User: The target is a TusA family sulfurtransferase from Vibrio: MAIQTLDLCQERCPMSLLLVKRSFKPLGLDEQLHVQLTDESSIRDILNYLMMQNADVDCSKAGNVTTLTVSKQENL

The starting antibody Fv, with its heavy (H:) and light (L:) chains each numbered sequentially, is: VH: QVQLQESGPGLVKPSETLSLTCTVSGGSLNRGLWSWIRQPPGKGLEWIGYIDAGGTTNYNPSLKSRVTISVDTSKKQFSLKLSSVTAADTAVYYCARNNRIYDGIVFIIWGQGTMVTVSS VL: QSALTQPASVSGSPGQSITISCTGTSSDGGGRGSVSWYQQHPGKAPKFMIYDDSMRYSGVSNRFSGSKSGNTASLTISGLQAEDEADYYCSSNVGPDIVAFGGGTKLTVL

The two are predicted to dock like this:
Amino acid sequence: MAIQTLDLCQERCPMSLLLVKRSFKPLGLDEQLHVQLTDESSIRDILNYLMMQNADVDCSKAGNVTTLTVSKQENL
Amino acid sequence: QVQLQESGPGLVKPSETLSLTCTVSGGSLNRGLWSWIRQPPGKGLEWIGYIDAGGTTNYNPSLKSRVTISVDTSKKQFSLKLSSVTAADTAVYYCARNNRIYDGIVFIIWGQGTMVTVSS
Amino acid sequence: QSALTQPASVSGSPGQSITISCTGTSSDGGGRGSVSWYQQHPGKAPKFMIYDDSMRYSGVSNRFSGSKSGNTASLTISGLQAEDEADYYCSSNVGPDIVAFGGGTKLTVL
């Protein structure tokens, strides 16, 4: 299993969402995307995007950093 | 878009096993959490349990002794069996897709629901 | 009996604001467990509205807002409209990987 990491703690919307979209779209079914965020508006927008894409998303927090663990749903 | 559809008998006799299937279209069961929820007529929602793609289950403690949830990823289906039913098990049964958001489990996509009546 | 307590009914007139409460005790590793809210019109499946206490899902009107203080979460609907008439459920974890719904609140728009 391959893990791709996006550190977006210095980013805000709309750039943060754009960067997630660019990494998520080509994400393979055997890969995970880990996204690190601090901006609450970015977290909300990115979570809503990923849930609308039917991604499997786990959201956790350590200190002021939120980490999204993202897996792609298989399309048949 | 992902859709969920419940299927199974609408009438079950007391003491028998209620058996339902949820079919997923427009997506797969290879990831995520998948729940069963029920709602007796005129009453509130009751979570029954969920299963992940690897087959790990978590059940409502009040129902755990009678519940089995299973998954068949190749058929894009997950199933509910509820044994030893009584009239109290009469309800609309829903399947749903879950995600984990922090310490919460949310119910993102719901099936239409299917009515199951337990009657002699 | 539900671990999450909601009022059985609330009512309001068009244009007003109303609030639906959801009170419970959480011990499931997050303290006061994150709350989500669902809207159910008669004969239909519930619809996912709010998560993590206050985050609106895509497509949900900004007239709906959520908050939490202590053990009590609140769903507030401003600018009440006829189509808001529905049943509303809160949900939260009430143990590790154990989920509960509140008893539900019927909103009547007068």
């Amino acid at each position: 299993m391959a893990i791709q990491t996006l550190d977006l703690c210095q980013e805000r919307c709309p750039m943060s969402l754009l960067l997630v979209k660019r990494s998520f779209k080509p994400l393979g079914l055997d890969e995970q995307l880990h996204v690190q965020l601090t901006d609450e508006s970015s977290i909300r927008d990115i979570l809503n995007y990923l849930m609308m894409q039917n991604a499997d998303v786990d959201c956790s927090k350590a200190g002021n950093v939120t980490t999204l663990t993202v897996s792609k749903q298989e399309n048949l | 878009q992902v859709q969920l559809q419940e299927s199974g008998p609408g009438l079950v006799k007391p003491s028998e096993t209620l058996s339902l299937t949820c079919t997923v279209s427009g997506g797969s069961l290879n990831r995520g959490l998948w729940s069963w929820i029920r709602q007796p007529p005129g009453k509130g929602l009751e979570w029954i349990g969920y299963i992940d793609a690897g087959g790990t289950t978590n059940y409502n403690p009040s129902l755990k002794s009678r519940v089995t949830i299973s998954v068949d990823t190749s058929k894009k289906q997950f199933s509910l069996k509820l044994s030893s039913v009584t009239a109290a098990d009469t309800a609309v049964y829903y399947c749903a897709r879950n995600n984990r958001i922090y310490d919460g489990i949310v119910f993102i996509i719901w099936g239409q629901g299917t009515m199951v009546t337990v009657s002699s | 009996q539900s671990a999450l307590t909601q009022p059985a009914s609330v009512s309001g007139s068009p244009g007003q604001s109303i609030t639906i409460s959801c009170t419970g005790t959480s011990s499931d590793g997050g303290g006061r467990g994150s709350v989500s809210w669902y809207q159910q019109h008669p004969g239909k499946a519930p619809k996912f509205m709010i998560y993590d206490d206050s985050m609106r899902y895509s497509g949900v009107s900004n007239r709906f807002s959520g908050s939490k203080s202590g053990n009590t979460a609140s769903l507030t609907i401003s600018g009440l409209q006829a189509e808001d008439e529905a049943d509303y459920y809160c949900s939260s974890n009430v143990g590790p990987d154990i989920v509960a719904f509140g008893g539900g609140t019927k909103l009547t728009v007068l």

All structures and effects here come from comparing computed predictions, not from measurements. What does H:R97Q/H:I101D do?

Model: Predicted affinity falls sharply. In the parent, the best design so far, these CDR-H3 residues have different jobs: H:R97 hydrogen-bonds to the backbone of target N54 and A55, while H:I101 rests against target L47 and C59. The candidate cannot be placed reliably, so its contacts are unknown. A carboxylate probably suits that nonpolar patch poorly, but either edit could be responsible.

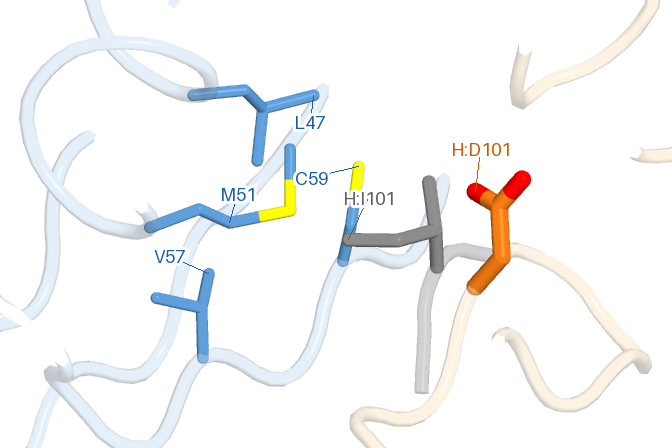
H:I101D is laid onto the parent's pose near target L47, M51, V57 and C59, with the old side chain gray, the new one orange and target residues blue. Throughout, dashed lines are the polar contacts of just the one model drawn; the discussion ignores those that don't recur across predictions.

User: What about H:R100N, in the same loop?

Model: It comes out behind in the prediction. The arginine only grazes target V57, D58 and C59, whereas the asparagine forms a backbone hydrogen bond with C59, and H:R97 gains a salt bridge to target D56. However, H:Y102 loses target S60 and T66, and H:V2 leaves target N54. Those losses may outweigh the gains.

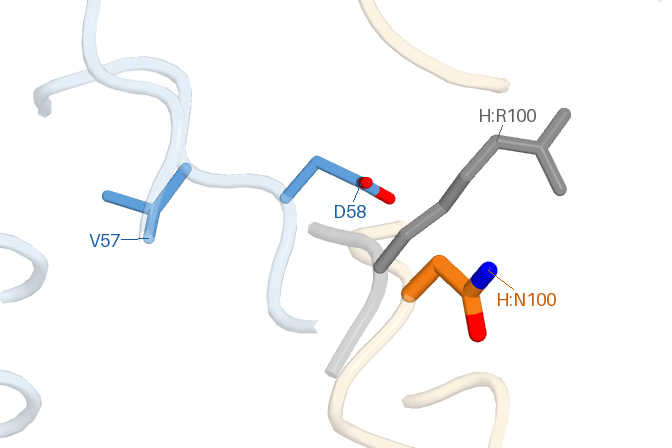
H:R100N is shown beside target V57 and D58.

User: How does H:R31K/L:Y57I fare?

Model: This candidate is a poorer predicted binder. In the parent, H:R31 of CDR-H1 lies against target D56 and S71, and L:Y57 of CDR-L2 against target M51 and M52. Lysine keeps the charge and isoleucine offers a nonpolar surface, yet no dependable binding arrangement emerges, and the two effects cannot be separated.

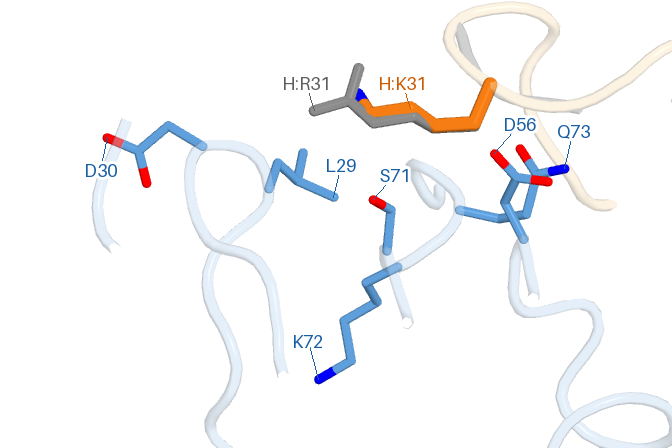
H:R31K is overlaid on the parent's pose near target D56, S71 and Q73.

User: And L:Y51K, in the framework?

Model: Predicted binding is weaker. The tyrosine covers target L47 and M51 and hydrogen-bonds to N48, all helical residues, while the lysine finds no lasting partner. The binder shifts, bringing H:R31, H:R97 and H:N99 into polar contact with target D56, but this apparently does not repay the loss of a ring against the helix.

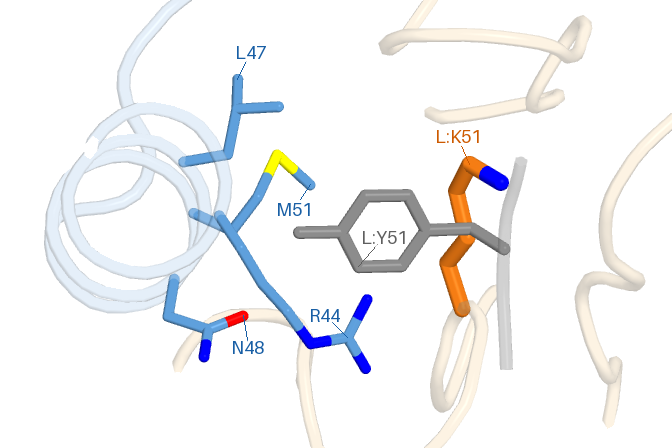
L:Y51K appears with target R44, L47, N48 and M51.

User: What happens with L:S58R?

Model: Predicted affinity rises, and this candidate becomes the parent. The CDR-L2 serine touches only target M52. Arginine keeps that contact and reaches further, hydrogen-bonding to target Q73 and the backbone of Q53 and A55, as suits a long side chain rich in donors. The binder also shifts, so that H:R31 and H:R97 form salt bridges with target D56 and H:N99 hydrogen-bonds to it. L:Y51K gains the same D56 contacts, so they alone do not ensure an improvement.

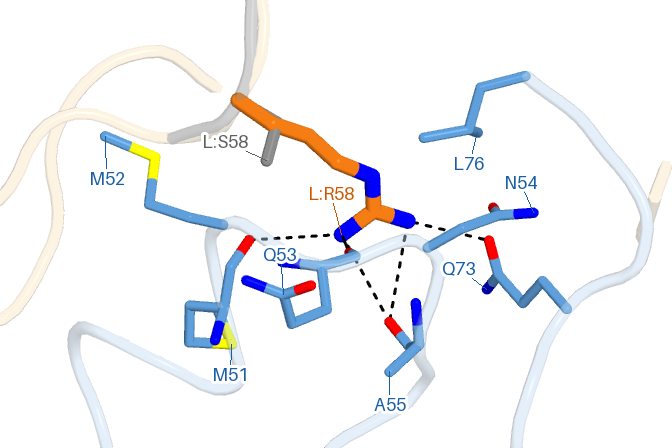
L:S58R is shown near target M52, Q53, A55 and Q73, with the old binder laid onto the new pose.

User: What does L:Y57I do by itself?

Model: It comes out far behind in the prediction. The parent's tyrosine lies against target M51, and with isoleucine the binder has no trustworthy placement. Aromatic rings pair well with methionine, and a shorter, branched side chain probably cannot supply the same broad face.

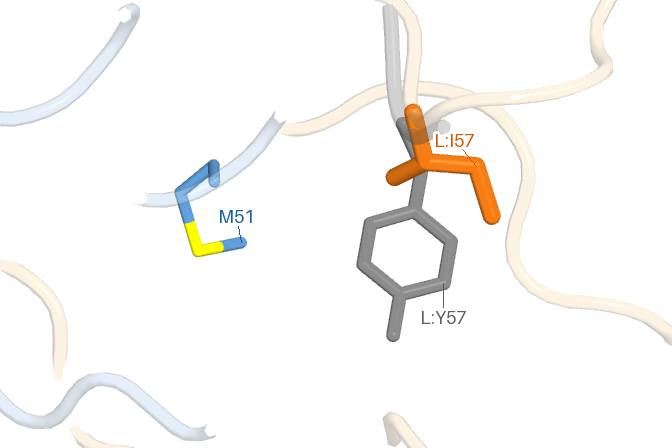
L:Y57I is superimposed on the parent's pose beside target M51.

User: How about H:R31M/H:N98T?

Model: Predicted affinity is essentially unchanged, so the parent stays. H:R31 forms salt bridges with target D56 and D58 and a hydrogen bond to S71, while methionine lies along D56, V57 and T69. H:98, in CDR-H3, has no persistent target contact either way, and L:Y51 loses target L47. Packing may substitute for the charge pairs, although the second edit could mask a cost.

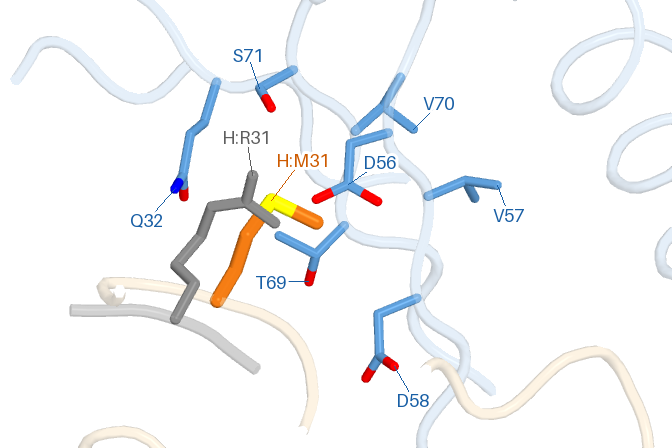
H:R31M is shown with target D56, V57, D58, T69 and S71.

User: What is the effect of L:R58N?

Model: The candidate is a poorer predicted binder. Asparagine still touches target M52, but arginine's hydrogen bonds to Q73 and the backbone of Q53 and A55 disappear. Serine and asparagine both trail arginine, suggesting that polarity is insufficient here without the reach or the charge.

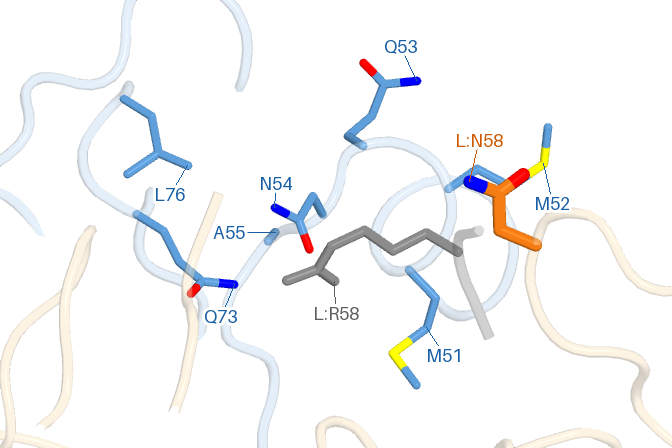
L:R58N appears beside target M52, Q53, A55 and Q73.

User: And H:N99V?

Model: Predicted affinity falls. This CDR-H3 asparagine meets a target strand, hydrogen-bonding to D56 and the backbone of V57 while resting against D58. Valine's side chain cannot hydrogen-bond and only brushes V57 and D58. L:Y51 regains its bond to target N48, apparently too little to compensate.

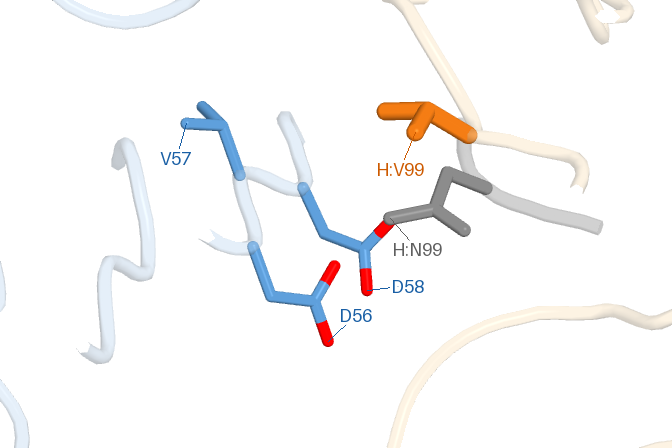
H:N99V is shown against target D56, V57 and D58.

User: What does H:N98G do next door?

Model: Predicted binding is much stronger, and the edit joins L:S58R in the parent. Neither asparagine nor glycine holds a target contact. Elsewhere, H:R31 gains a hydrogen bond to the backbone of target T69, and H:Y102 a backbone bond with target C59, while L:D52 loses its salt bridge to target R44 and L:R58 its bond to target Q73. These trades do not explain so large a gain. Glycine may let CDR-H3 adopt a better-fitting shape.

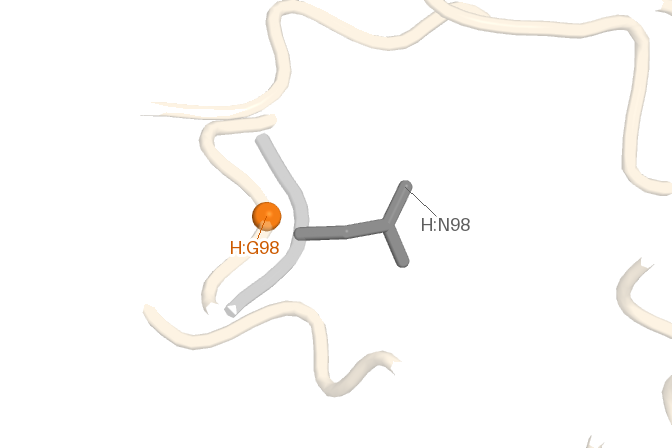
H:N98G is shown with no target residue close enough to draw.

User: How does H:Y102L/L:V94A compare?

Model: It comes out ahead in the prediction, and both edits are carried forward. H:Y102 contacts target C59 through packing and a backbone bond, whereas leucine settles against R44 and L47 on the helix. H:R97 and H:N99 gain polar contacts with target D58 and H:I101 reaches target M51, though H:R100 loses a backbone bond to D58. L:94, in CDR-L3, makes no lasting contact before or after. Leucine's nonpolar fit is a plausible cause, but neither edit is tested alone.

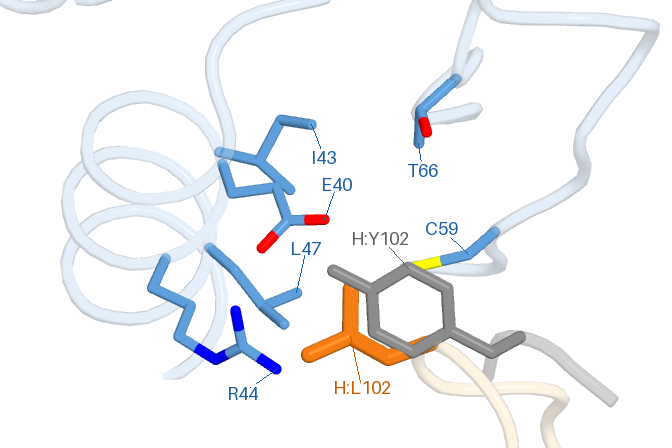
H:Y102L appears among target I43, R44, L47 and C59.

User: What about L:Y57M/L:P96K?

Model: Predicted binding is weaker. Methionine touches target M51 as the tyrosine does, and L:96 in CDR-L3 has no stable target partner in either form. The losses lie elsewhere: H:I101 leaves target L47 and M51, and H:R97 loses its salt bridge to target D58. This pair alone cannot show which edit is responsible.

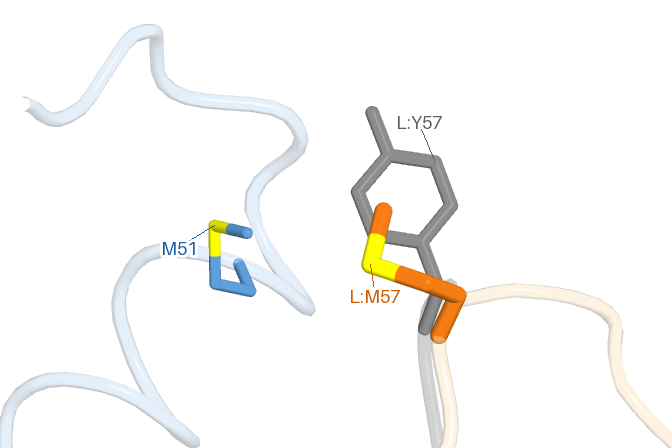
L:Y57M is shown next to target M51.

User: And L:Y57M alone?

Model: Predicted affinity falls here too, so this edit suffices for a loss. Its own contact with target M51 survives, but H:I101 and L:F48 lose theirs, and L:R58 loses its bond to the backbone of target Q53. Together with L:Y57I, this suggests that the tyrosine helps organize its neighbors around M51.

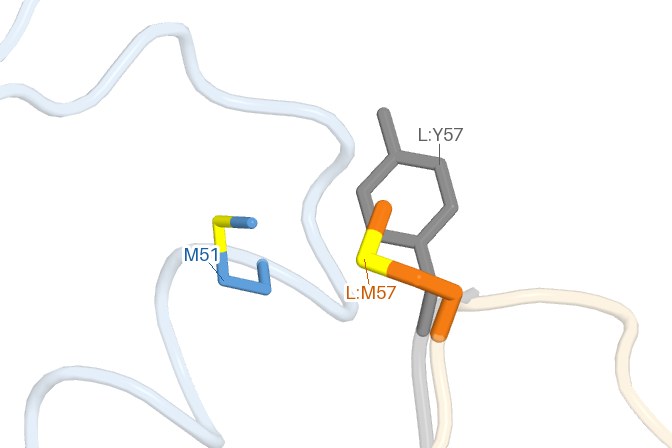
The single edit L:Y57M appears with target M51.

User: What does L:G33A/L:Y57M give?

Model: It gives a poorer predicted binder. L:33, in CDR-L1, makes no consistent target contact as glycine or alanine. L:M57 still meets target M51, but L:F48 loses that residue and H:I101 loses both it and target L47, much as with L:Y57M alone.

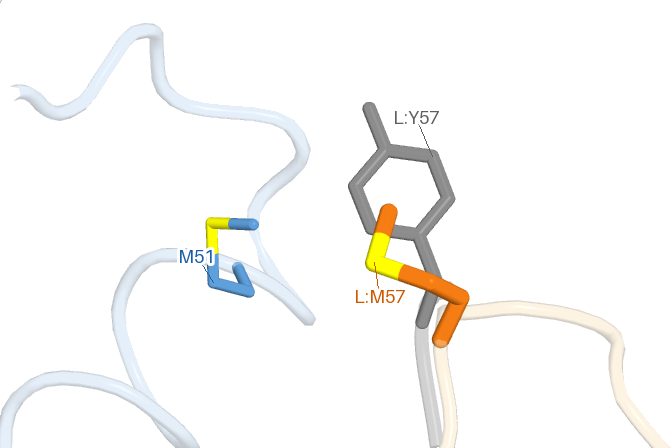
Target M51 is drawn beside L:Y57M.

User: How does L:N93L do?

Model: It comes out about level in the prediction and is not kept. Neither asparagine nor leucine engages the target steadily from this CDR-L3 position, which may be why the change in polarity matters little.

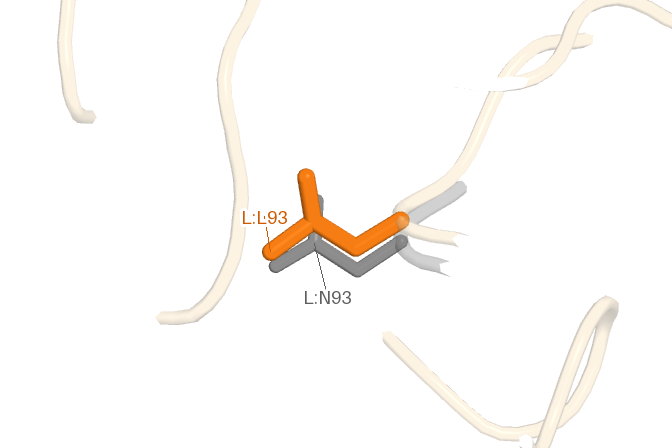
L:N93L is shown without target residues, none being near enough.

User: What happens with H:I101Y/L:R56D?

Model: Predicted affinity falls steeply. Tyrosine keeps isoleucine's contacts with target L47 and M51 and adds V57. In CDR-L2, L:R56 only skims target M52, and the aspartate skims M51 and M52. Nearby, L:R58 loses its hold on target M52 and Q53. The larger ring might displace the binder, or the new negative charge might divert L:R58, but the pair leaves this unresolved.

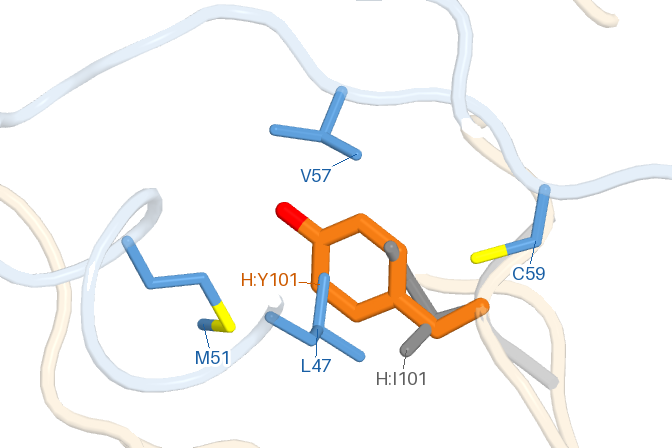
H:I101Y is shown among target L47, M51, V57 and C59.

User: And H:L29I/L:Y57M?

Model: This candidate comes out behind in the prediction. H:29, in CDR-H1, has no lasting target contact with either side chain. L:M57 keeps target M51, but L:F48 loses it, and both H:I101 and L:Y51 lose target L47. Every candidate carrying L:Y57M loosens this nonpolar cluster.

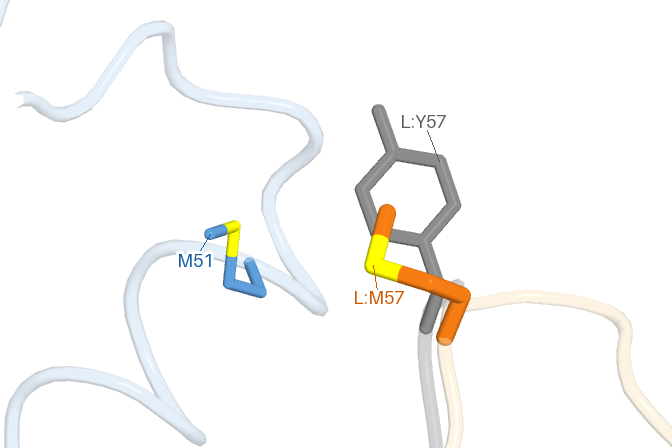
L:Y57M is drawn alongside target M51.

User: Which design is best overall, and what does this target want from a binder?

Model: The best design carries H:N98G/H:Y102L/L:S58R/L:V94A. It is a far better predicted binder than the start, with a confidently modelled interface: VH: QVQLQESGPGLVKPSETLSLTCTVSGGSLNRGLWSWIRQPPGKGLEWIGYIDAGGTTNYNPSLKSRVTISVDTSKKQFSLKLSSVTAADTAVYYCARGNRILDGIVFIIWGQGTMVTVSS VL: QSALTQPASVSGSPGQSITISCTGTSSDGGGRGSVSWYQQHPGKAPKFMIYDDSMRYRGVSNRFSGSKSGNTASLTISGLQAEDEADYYCSSNAGPDIVAFGGGTKLTVL

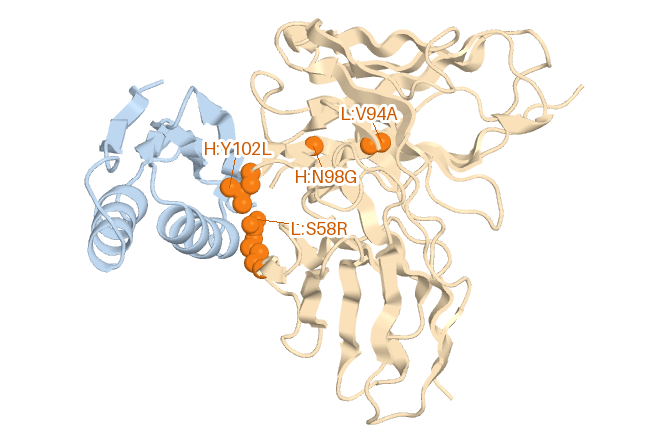
The whole final complex is shown with the target pale blue, the binder pale orange and side chains that differ from the start as orange spheres.

The predictions favor nonpolar and aromatic cover for the target helix around L47 and M51, supplied by H:I101, H:L102, L:F48, L:Y51 and L:Y57. At its edge, L:D52 pairs with target R44. Where the helix ends, they favor a long hydrogen-bond donor, with L:R58 reaching the backbone of target M51 and Q53, as well as Q73.

Along the target strand from D56 to C59, they favor polar partners. H:N99 supplies hydrogen bonds, H:R100 pairs backbone to backbone with C59, and H:R31 and H:R97 form salt bridges with D56 and D58, though the charge at H:31 appears replaceable. Glycine is strongly favored at H:98, despite having no steady contact of its own.

The predictions disfavor isoleucine or methionine at L:57, lysine at L:51, short polar residues at L:58, valine at H:99 and asparagine at H:100. Aspartate or tyrosine at H:101, glutamine at H:97 and aspartate at L:56 also warrant caution, although each appears only within a pair of edits.